# Substitutions in a nanobody designed against a Fusarium NmrA-like protein

Target, an NmrA-like domain-containing protein from Fusarium: MAISSAGPAVPKVEVDEVTGEDILTWRVPLTRDGAAVHVALDDCGFYVRWLFENPQEADGRDLEVAIEHVHYHDLAKAFEQVTGRKARFIDVNFETYWREGSLAETADRPVGVAADASDSANMTIKQNFTGWWNIWRASGYNKGVIQRDYDLLDRIFPGRIRTAEQFLRRIDQEERKRGSTLWDKMVANKPILKVQEDGFTSVRDL

Starting nanobody (both chains numbered sequentially): EVQLVESGGGLVQAGGSLRLSCVASGIDSGLNYMAWYRQPPGNERDWVATIYFGRLTYADSVKGRFTVSRDNAKNTLYLQMNSLEPEDTATYYCWDFLHFIWGQGTLVTVSS

In silico complex, binder last:
């Protein structure tokens, strides 16, 4: 695949009907109060090194990493602050998401390779990501079904990225070293953020 | 078509233990995105614990006391509740994030 995979949370550039300006739009079923955990992959190397250097503290520990629980209204605001370009979050229901969203064309395909094609646990993309979005809808403010111990992460790595804005600024800085920008990367539909499934971004899973 | 049936509730003294079961029928996708909620008398449903993609999360009020497990061969989700407190008194429900269904609930009463 020379094509970046369309993720569940990939925004699209739309045109504002009133101003004619480009506006980067997340049309996803997160709700106003939902939040998704995002991971800064560059920070993961620090946590892996810390586990090697601190084996007694690390033994038996499943270190769950994150930047923050990101509400997508705040993600859009952070994008605007870093780039000076317009962005928005539009909450949509699942009917609209599976009709018009980035994964709609592949919705009926299996998520992955099952050991047995008749395995009843083999979910479609639609089934898996409907459940996945519902997890994040129930996780706002670090008070729901997915929680993180941000005080622990702060103690382990005081220099960690703590906000969506800090993360986007770092990406923009790295892109500018390559003669590009955060905006250019987003409109090329390249993945910038990984939305964390719990344990997927655990150091043990890296 | 998909149904969830909770059982195992009852009266238990503070400090005691109880194991709840949620039997799922009509499920062909496994128990991949499931939760336990509880509704204390006169209050709204509160989240208790979730299993998703093989991972477990718990509300702060139950961490270290409650454990979720599942048996996919029996299509059953379990909630092991230890060191019960009177504040744990509630009707307990299982929830399926994939099919958007609740069970009927099972009442747990913790006496002091």
């Amino acid at each position: 695949m020379a094509i970046s995979s369309a993720g569940p949370a990939v925004p699209k550039v739309e045109v504002d009907e009133v101003t004619g300006e480009d506006i980067l739009t997340w049309r996803v079923p997160l709700t106003r109060d939902g939040a998704a955990v995002h991971v800064a992959l560059d920070d993961c190397g620090f946590y892996v090194r810390w586990l090697f250097e601190n084996p007694q503290e690390a033994d038996g520990r499943d270190l769950e990493v994150a930047i923050e629980h990101v509400h997508y209204h705040d993600l859009a605001k952070a994008f605007e602050q870093v780039t000076g370009r317009k962005a928005r979050f539009i909450d949509v229901n699942f009917e609209t998401y599976w009709r018009e969203g980035s994964l709609a064309e592949t919705a009926d395909r299996p998520v992955g390779v099952a050991a047995d094609a008749s395995d009843s646990a083999n979910m479609t993309i639609k089934q898996n990501f409907t459940g996945w979005w519902n997890i994040w809808r129930a996780s706002g403010y670090n008070k729901g079904v997915i929680q993180r111990d941000y005080d622990l992460l702060d103690r382990i790595f005081p220099g960690r990225i703590r906000t969506a804005e800090q993360f986007l600024r770092r990406i923009d800085q790295e892109e500018r070293k390559r003669g590009s920008t955060l905006w250019d990367k987003m409109v090329a539909n390249k993945p910038i953020l990984k939305v964390q499934e719990d344990g997927f971004t655990s150091v043990r899973d890296l | 078509e998909v149904q969830l049936v909770e059982s195992g509730g009852g009266l238990v003294q503070a400090g005691g233990s109880l194991r709840l079961s949620c039997v799922a029928s009509g499920i062909d996708s496994g128990l991949n995105y499931m939760a336990w909620y509880r509704q204390p008398p006169g209050n709204e449903r509160d989240w208790v614990a979730t299993i998703y993609f093989g991972r477990l999360t718990y509300a702060d009020s139950v961490k270290g006391r409650f454990t979720v497990s599942r048996d996919n061969a029996k299509n059953t989700l379990y909630l092991q509740m230890n060191s019960l407190e009177p504040e744990d008194t509630a009707t307990y429900y299982c929830w399926d994030f994939l099919h958007f269904i609740w069970g009927q609930g099972t009442l747990v009463t913790v006496s002091s």

Every structure and outcome described here was computed, and none was measured.

1. The binder's CDR1 substitutions p.Asp28Thr and p.Tyr33Ser gave a poorer predicted binder than the starting design, the first reference. Tyr33 had lain against target Met123, Gly131, Trp132 and Ile135 and hydrogen-bonded to Asn128, whereas Asp28 had only grazed the target. The mutant could not be placed reliably, plausibly because serine was too small to replace the ring.

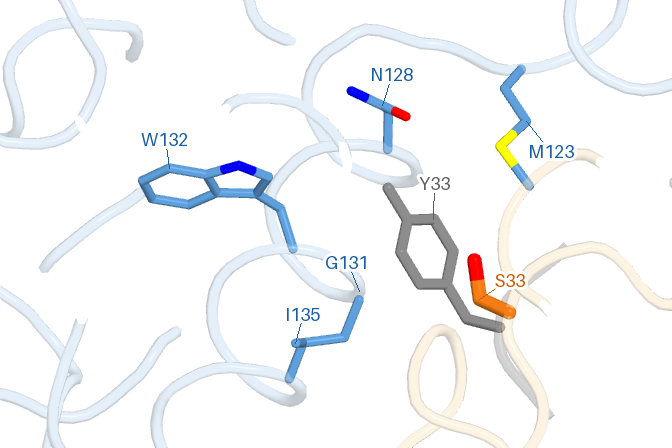
Binder p.Tyr33Ser beside target Met123, Asn128, Trp132 and Ile135, with the old side chain gray, the new one orange and target residues blue. Each close-up shows one of several predicted models, with close polar atoms joined by dashes; some don't hold up in repeat predictions, and the text doesn't count them.

2. A mutant combining p.Asp28Lys, p.Ser29His and p.Arg55Gln scored below the reference. Binder residues 28 and 29 had made only glancing contacts, while Arg55 in CDR2 had formed a salt bridge with target Asp205, which neutral glutamine could not reproduce. No dependable pose emerged, and the cause remained unresolved.

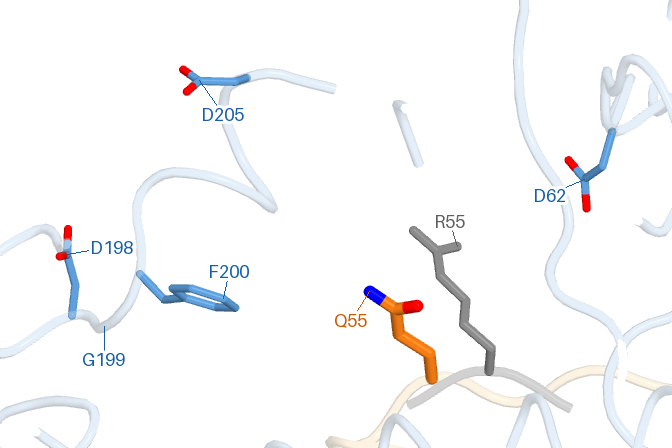
Binder p.Arg55Gln with target Asp62, Asp198 and Asp205.

3. With p.Phe53Tyr in CDR2 and p.His99Tyr in CDR3, the predicted effect was positive. Binder Phe53 had merely brushed target Asn128, but Tyr53 settled against Val111, Met123, Asn128 and Asp198, a mixed surface that may have suited a ring with a polar tip. Binder Tyr99 reached target Gln127 only lightly, and a hydrogen bond to the target's Val145 backbone passed from binder Thr57 to Thr50. Both substitutions entered the reference.

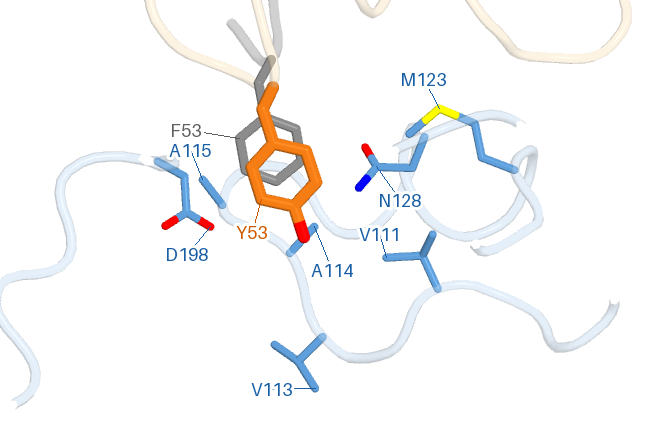
Binder p.Phe53Tyr with target Val111, Met123, Asn128 and Asp198.

4. The mutant carrying p.Tyr33Thr, p.Tyr53Arg and p.Phe100Tyr underperformed badly in silico, and its placement was uncertain. Binder Tyr33 and Tyr53 had both rested on target Met123 and Asn128, and Phe100 of CDR3 on Asn134. Replacing two rings with a short side chain and a flexible, charged one probably removed much of the fit.

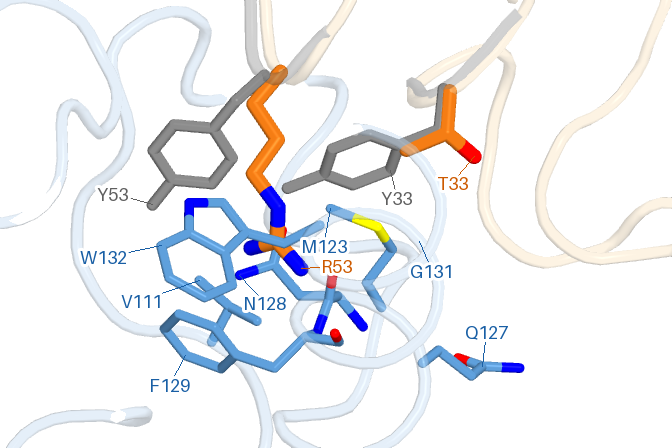
Binder p.Tyr53Arg and p.Tyr33Thr, laid onto the earlier pose, with target Val111, Met123, Asn128 and Trp132.

5. Together, p.Tyr33Phe, p.Tyr52Phe and p.Leu56Pro made a much better predicted binder. Binder Phe33 gave up the hydrogen bonds to target Asn128 but kept all its packing partners, and Tyr53 now hydrogen-bonded to Asn128 and met Trp132. Binder Phe52 added target Trp132 and Trp136 to its existing contacts with Ile135 and Ile146; Pro56, like the leucine, stayed peripheral. Removing hydroxyls, which are costly to bury, may have suited this hydrophobic patch, although no substitution was tested alone. All three were carried into the new reference.

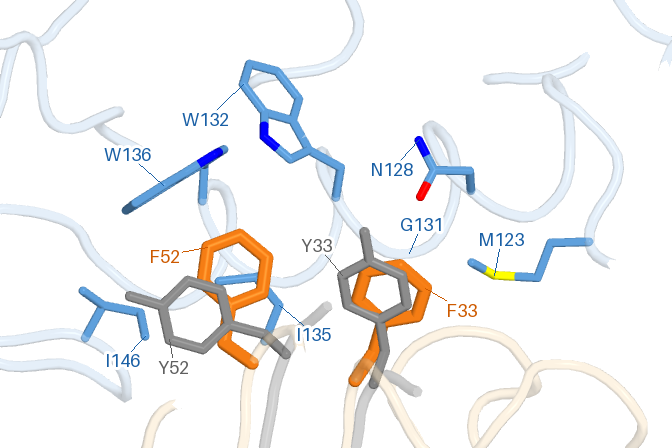
Binder p.Tyr33Phe and p.Tyr52Phe with target Asn128, Trp132, Ile135, Trp136 and Ile146.

6. The predicted effect of p.Ser29Asp, p.Pro56Arg and p.Tyr99Trp was strongly negative. Binder Ser29 had rested on target Met123, and none of the new side chains held a lasting contact. Binder Asp28 also lost its hydrogen bond to target Gln127, and Phe33 parted from Trp132. A charge beside methionine, or a CDR2 loop freed from proline's constraint, could have been responsible.

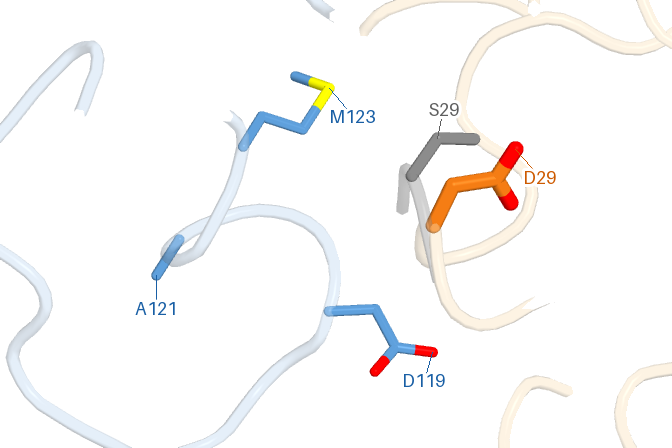
Binder p.Ser29Asp with target Asp119, Ala121 and Met123.

7. After p.Thr50Phe and p.Phe97Ala, the mutant scored about level with the reference, which was retained. In CDR3, Ala97 kept the backbone hydrogen bond to target Asn134 but lost the ring's contacts with Asn134, Ile135, Ala138 and Val145. Binder Phe50 traded threonine's hydrogen bond to the target's Val145 backbone for packing against Ile135, Val145, Ile146 and Phe200. The pose shifted, and one ring may have compensated for the other on this nonpolar surface.

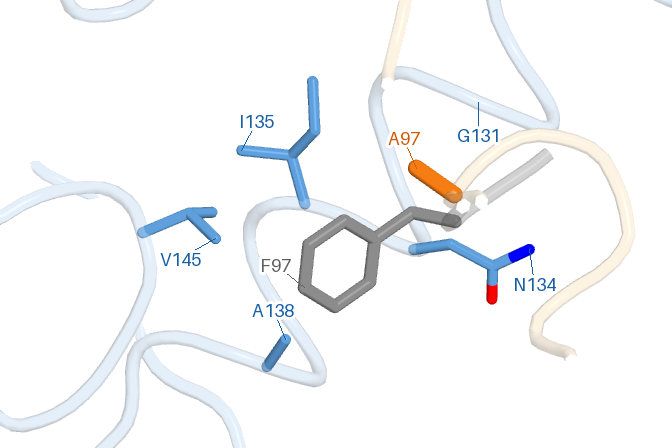
Binder p.Phe97Ala with target Asn134, Ile135, Ala138 and Val145.

8. Introducing p.Ser29Ala and p.Phe33Trp produced a far poorer predicted binder, with no trustworthy pose. Both binder positions had touched target Met123, and Phe33 had also fitted against the helix bearing Gly131, Trp132 and Ile135. Tryptophan was plausibly too bulky there, though the alanine could have contributed.

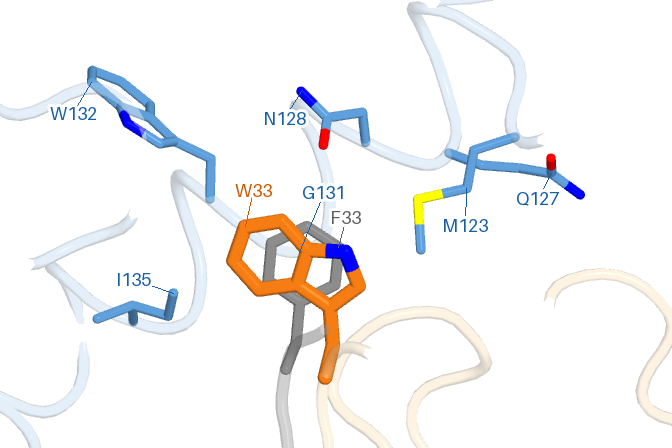
Binder p.Phe33Trp with target Met123, Gly131, Trp132 and Ile135.

9. The combination of p.Phe33Tyr, p.Tyr53Phe and p.Phe100Tyr scored far below the reference. Binder Tyr33 recovered its hydrogen bonds to target Asn128, while Phe53 lost both its bond to that residue and its contact with Trp132. Binder Tyr100 lay on target Asn134 as phenylalanine had. The result suggested that a hydroxyl was better placed at position 53 than at 33.

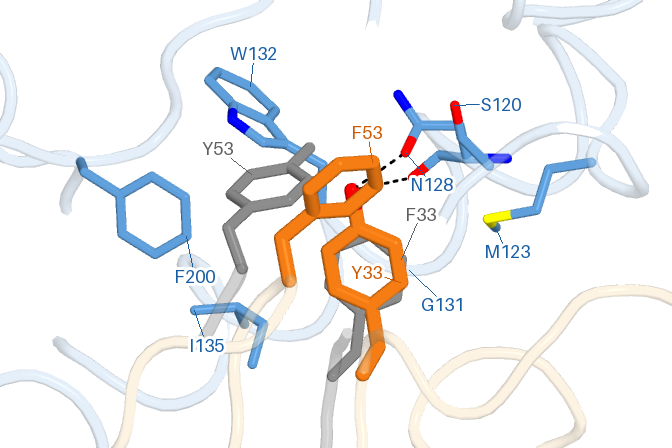
Binder p.Phe33Tyr and p.Tyr53Phe with target Met123, Asn128, Trp132 and Ile135.

10. For p.Arg55Ser with p.Phe100Tyr, the predicted effect was essentially neutral, and neither was adopted. In the reference, binder Arg55 no longer paired with target Asp205 and only skimmed Asp62, so serine had little to lose. Binder Tyr100 preserved the contact with target Asn134, making it an unlikely cause of the declines in mutants 4 and 9.

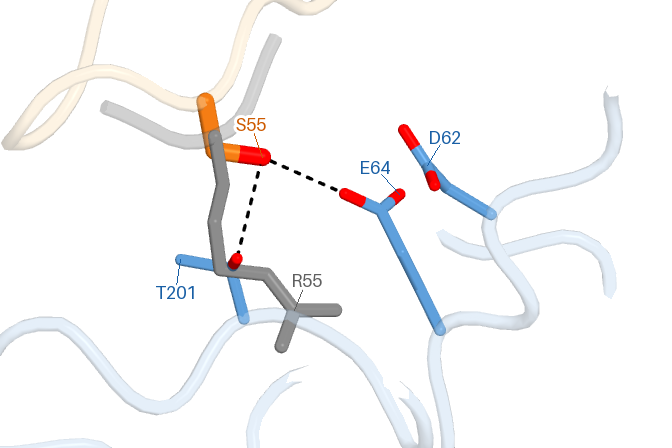
Binder p.Arg55Ser with target Asp62, Glu64 and Thr201.

11. The pair p.Phe33Gln and p.Tyr53Arg underperformed heavily in silico, leaving the binder without a credible position. Both original rings had contacted target Asn128 and Trp132. Flexible polar side chains can offer hydrogen bonds, but presumably could not replace the flat surfaces presented to that helix.

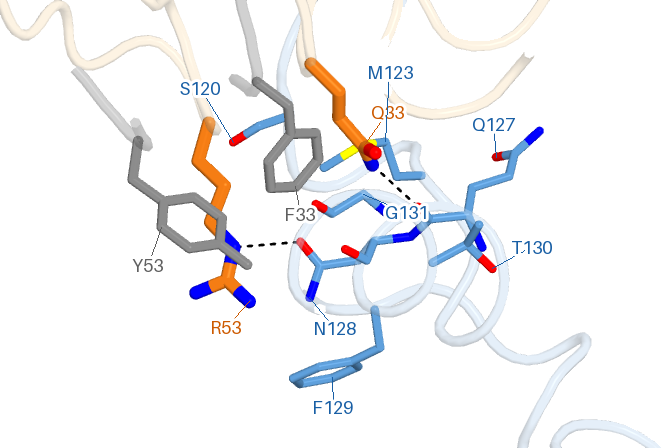
Binder p.Phe33Gln and p.Tyr53Arg with target Met123, Gln127, Asn128 and Gly131.

12. A mutant bearing p.Ser29Phe and p.Phe52Tyr was a poorer predicted binder. Binder Phe29 extended from target Met123 to Asn122 and Gln127, and Tyr52 kept its packing while adding hydrogen bonds to target Trp132 and the Gln196 backbone. Binder Asp28, however, lost its bond to target Gln127. The largely richer contacts did not explain the decline; the cost of burying the hydroxyl was one possibility.

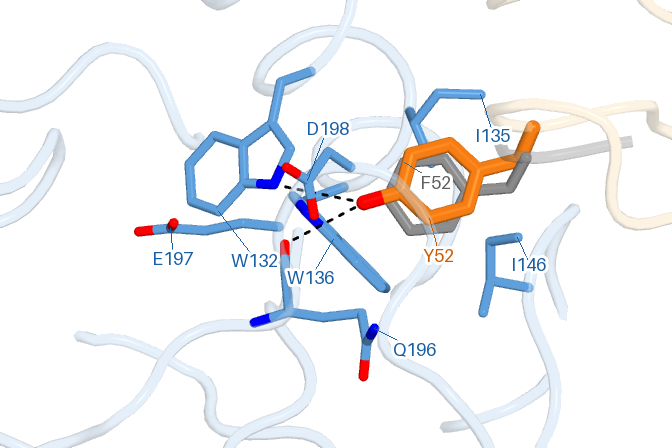
Binder p.Phe52Tyr with target Trp132, Ile135, Trp136, Ile146 and Gln196.

13. With p.Tyr53Phe and p.Thr57Tyr, the mutant performed much like the reference in silico and did not replace it. Binder Phe53 exchanged target Asn128 and Trp132 for Met123. In the same loop, Tyr57 kept target Ile146, left Gln147 and hydrogen-bonded to Glu64. Either this gain offset a loss, or the hydroxyl at 53 mattered little; the latter would point to Tyr33 as the main liability in mutant 9.

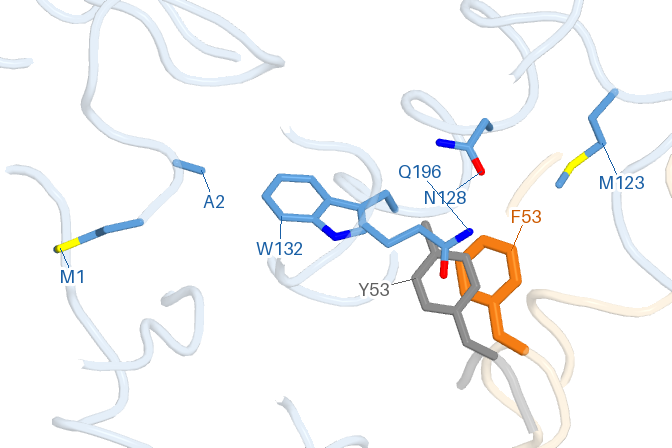
Binder p.Tyr53Phe with target Met123, Asn128 and Trp132.

14. The substitutions p.Phe33Tyr and p.Thr50Asp had a strongly negative predicted effect, and no reliable pose was found. Binder Thr50 had touched target Val145 and hydrogen-bonded to its backbone. Aspartate probably brought an unpaired charge to that nonpolar spot, while the hydroxyl returned to binder position 33 near target Trp132 and Ile135. Their contributions could not be separated.

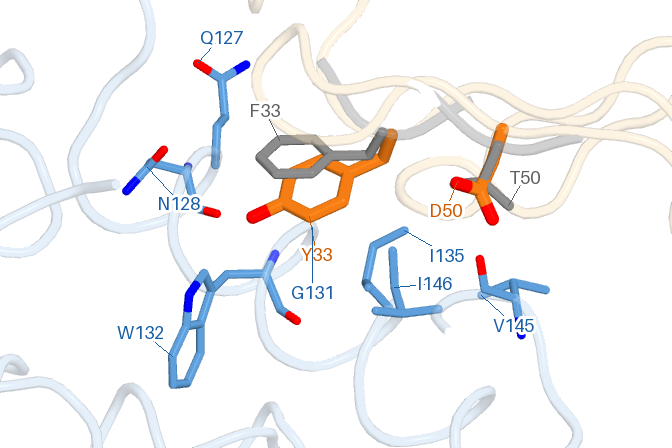
Binder p.Phe33Tyr and p.Thr50Asp, laid onto the earlier pose, with target Asn128, Trp132, Ile135 and Val145.

15. Combining p.Ser29Tyr, p.Pro56Arg and p.Phe97Leu gave a mutant that scored far below the reference. Binder Tyr29 still met target Met123, but Arg56 found no stable partner, and Leu97 retained only the backbone bond to target Asn134. Binder Phe33 and Phe52 both lost target Trp132. Unlike in mutant 7, no new ring at position 50 made up for Phe97, which may explain the difference, although Arg56 had also accompanied the decline in mutant 6.

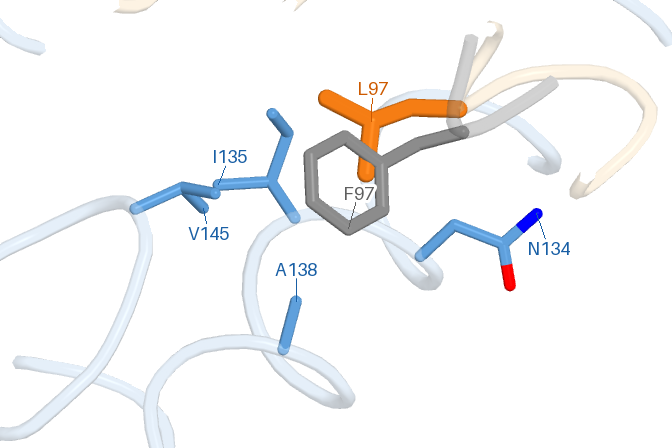
Binder p.Phe97Leu with target Asn134, Ile135, Ala138 and Val145.

The best design was mutant 5, which carried p.Tyr33Phe, p.Tyr52Phe, p.Phe53Tyr, p.Leu56Pro and p.His99Tyr. It was a much better predicted binder than the starting nanobody, with a confidently modelled interface.

Its sequence: EVQLVESGGGLVQAGGSLRLSCVASGIDSGLNFMAWYRQPPGNERDWVATIFYGRPTYADSVKGRFTVSRDNAKNTLYLQMNSLEPEDTATYYCWDFLYFIWGQGTLVTVSS

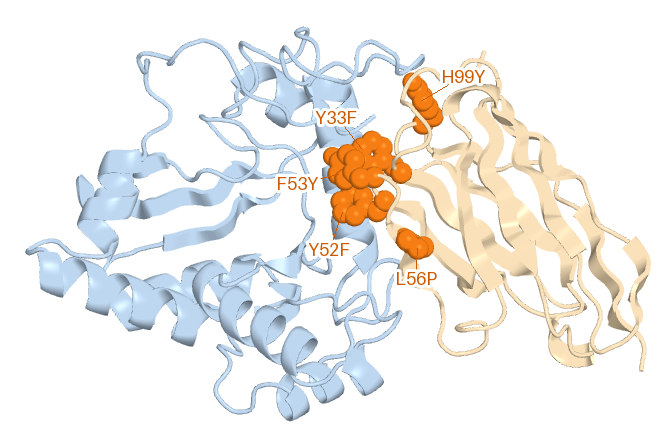
The whole final complex, with the target pale blue, the binder pale orange and side chains differing from the start as orange spheres.

Overall, the predictions favored aromatic side chains around the target helix running from Gln127 to Ala138. Phenylalanine was preferred at binder position 33, against target Met123, Gly131, Trp132 and Ile135, and at 52, against Trp132, Ile135, Trp136 and Ile146. Binder position 53 suited a ring, with tyrosine reaching target Asn128. Binder Phe97 covered target Asn134 to Val145, and its removal was tolerated only alongside a ring at 50.

Around this core, the favored design used binder Trp47, Thr50 and Thr57 to hold the target's Val145–Gln147 loop, and Asp28, Ser29 and Leu98 to meet target Met123 and the helix near Gln127. Serine was tolerated at binder position 55 and tyrosine at 100.

The predictions disfavored mutants with smaller, larger or more polar replacements for Phe33, aspartate at 29 or 50, or arginine at 53 or 56, always in combination with other substitutions. Extra hydrogen bonds were no guarantee of better predicted binding: this target appeared to reward well-fitted nonpolar rings at the center, with polar groups kept toward the edge.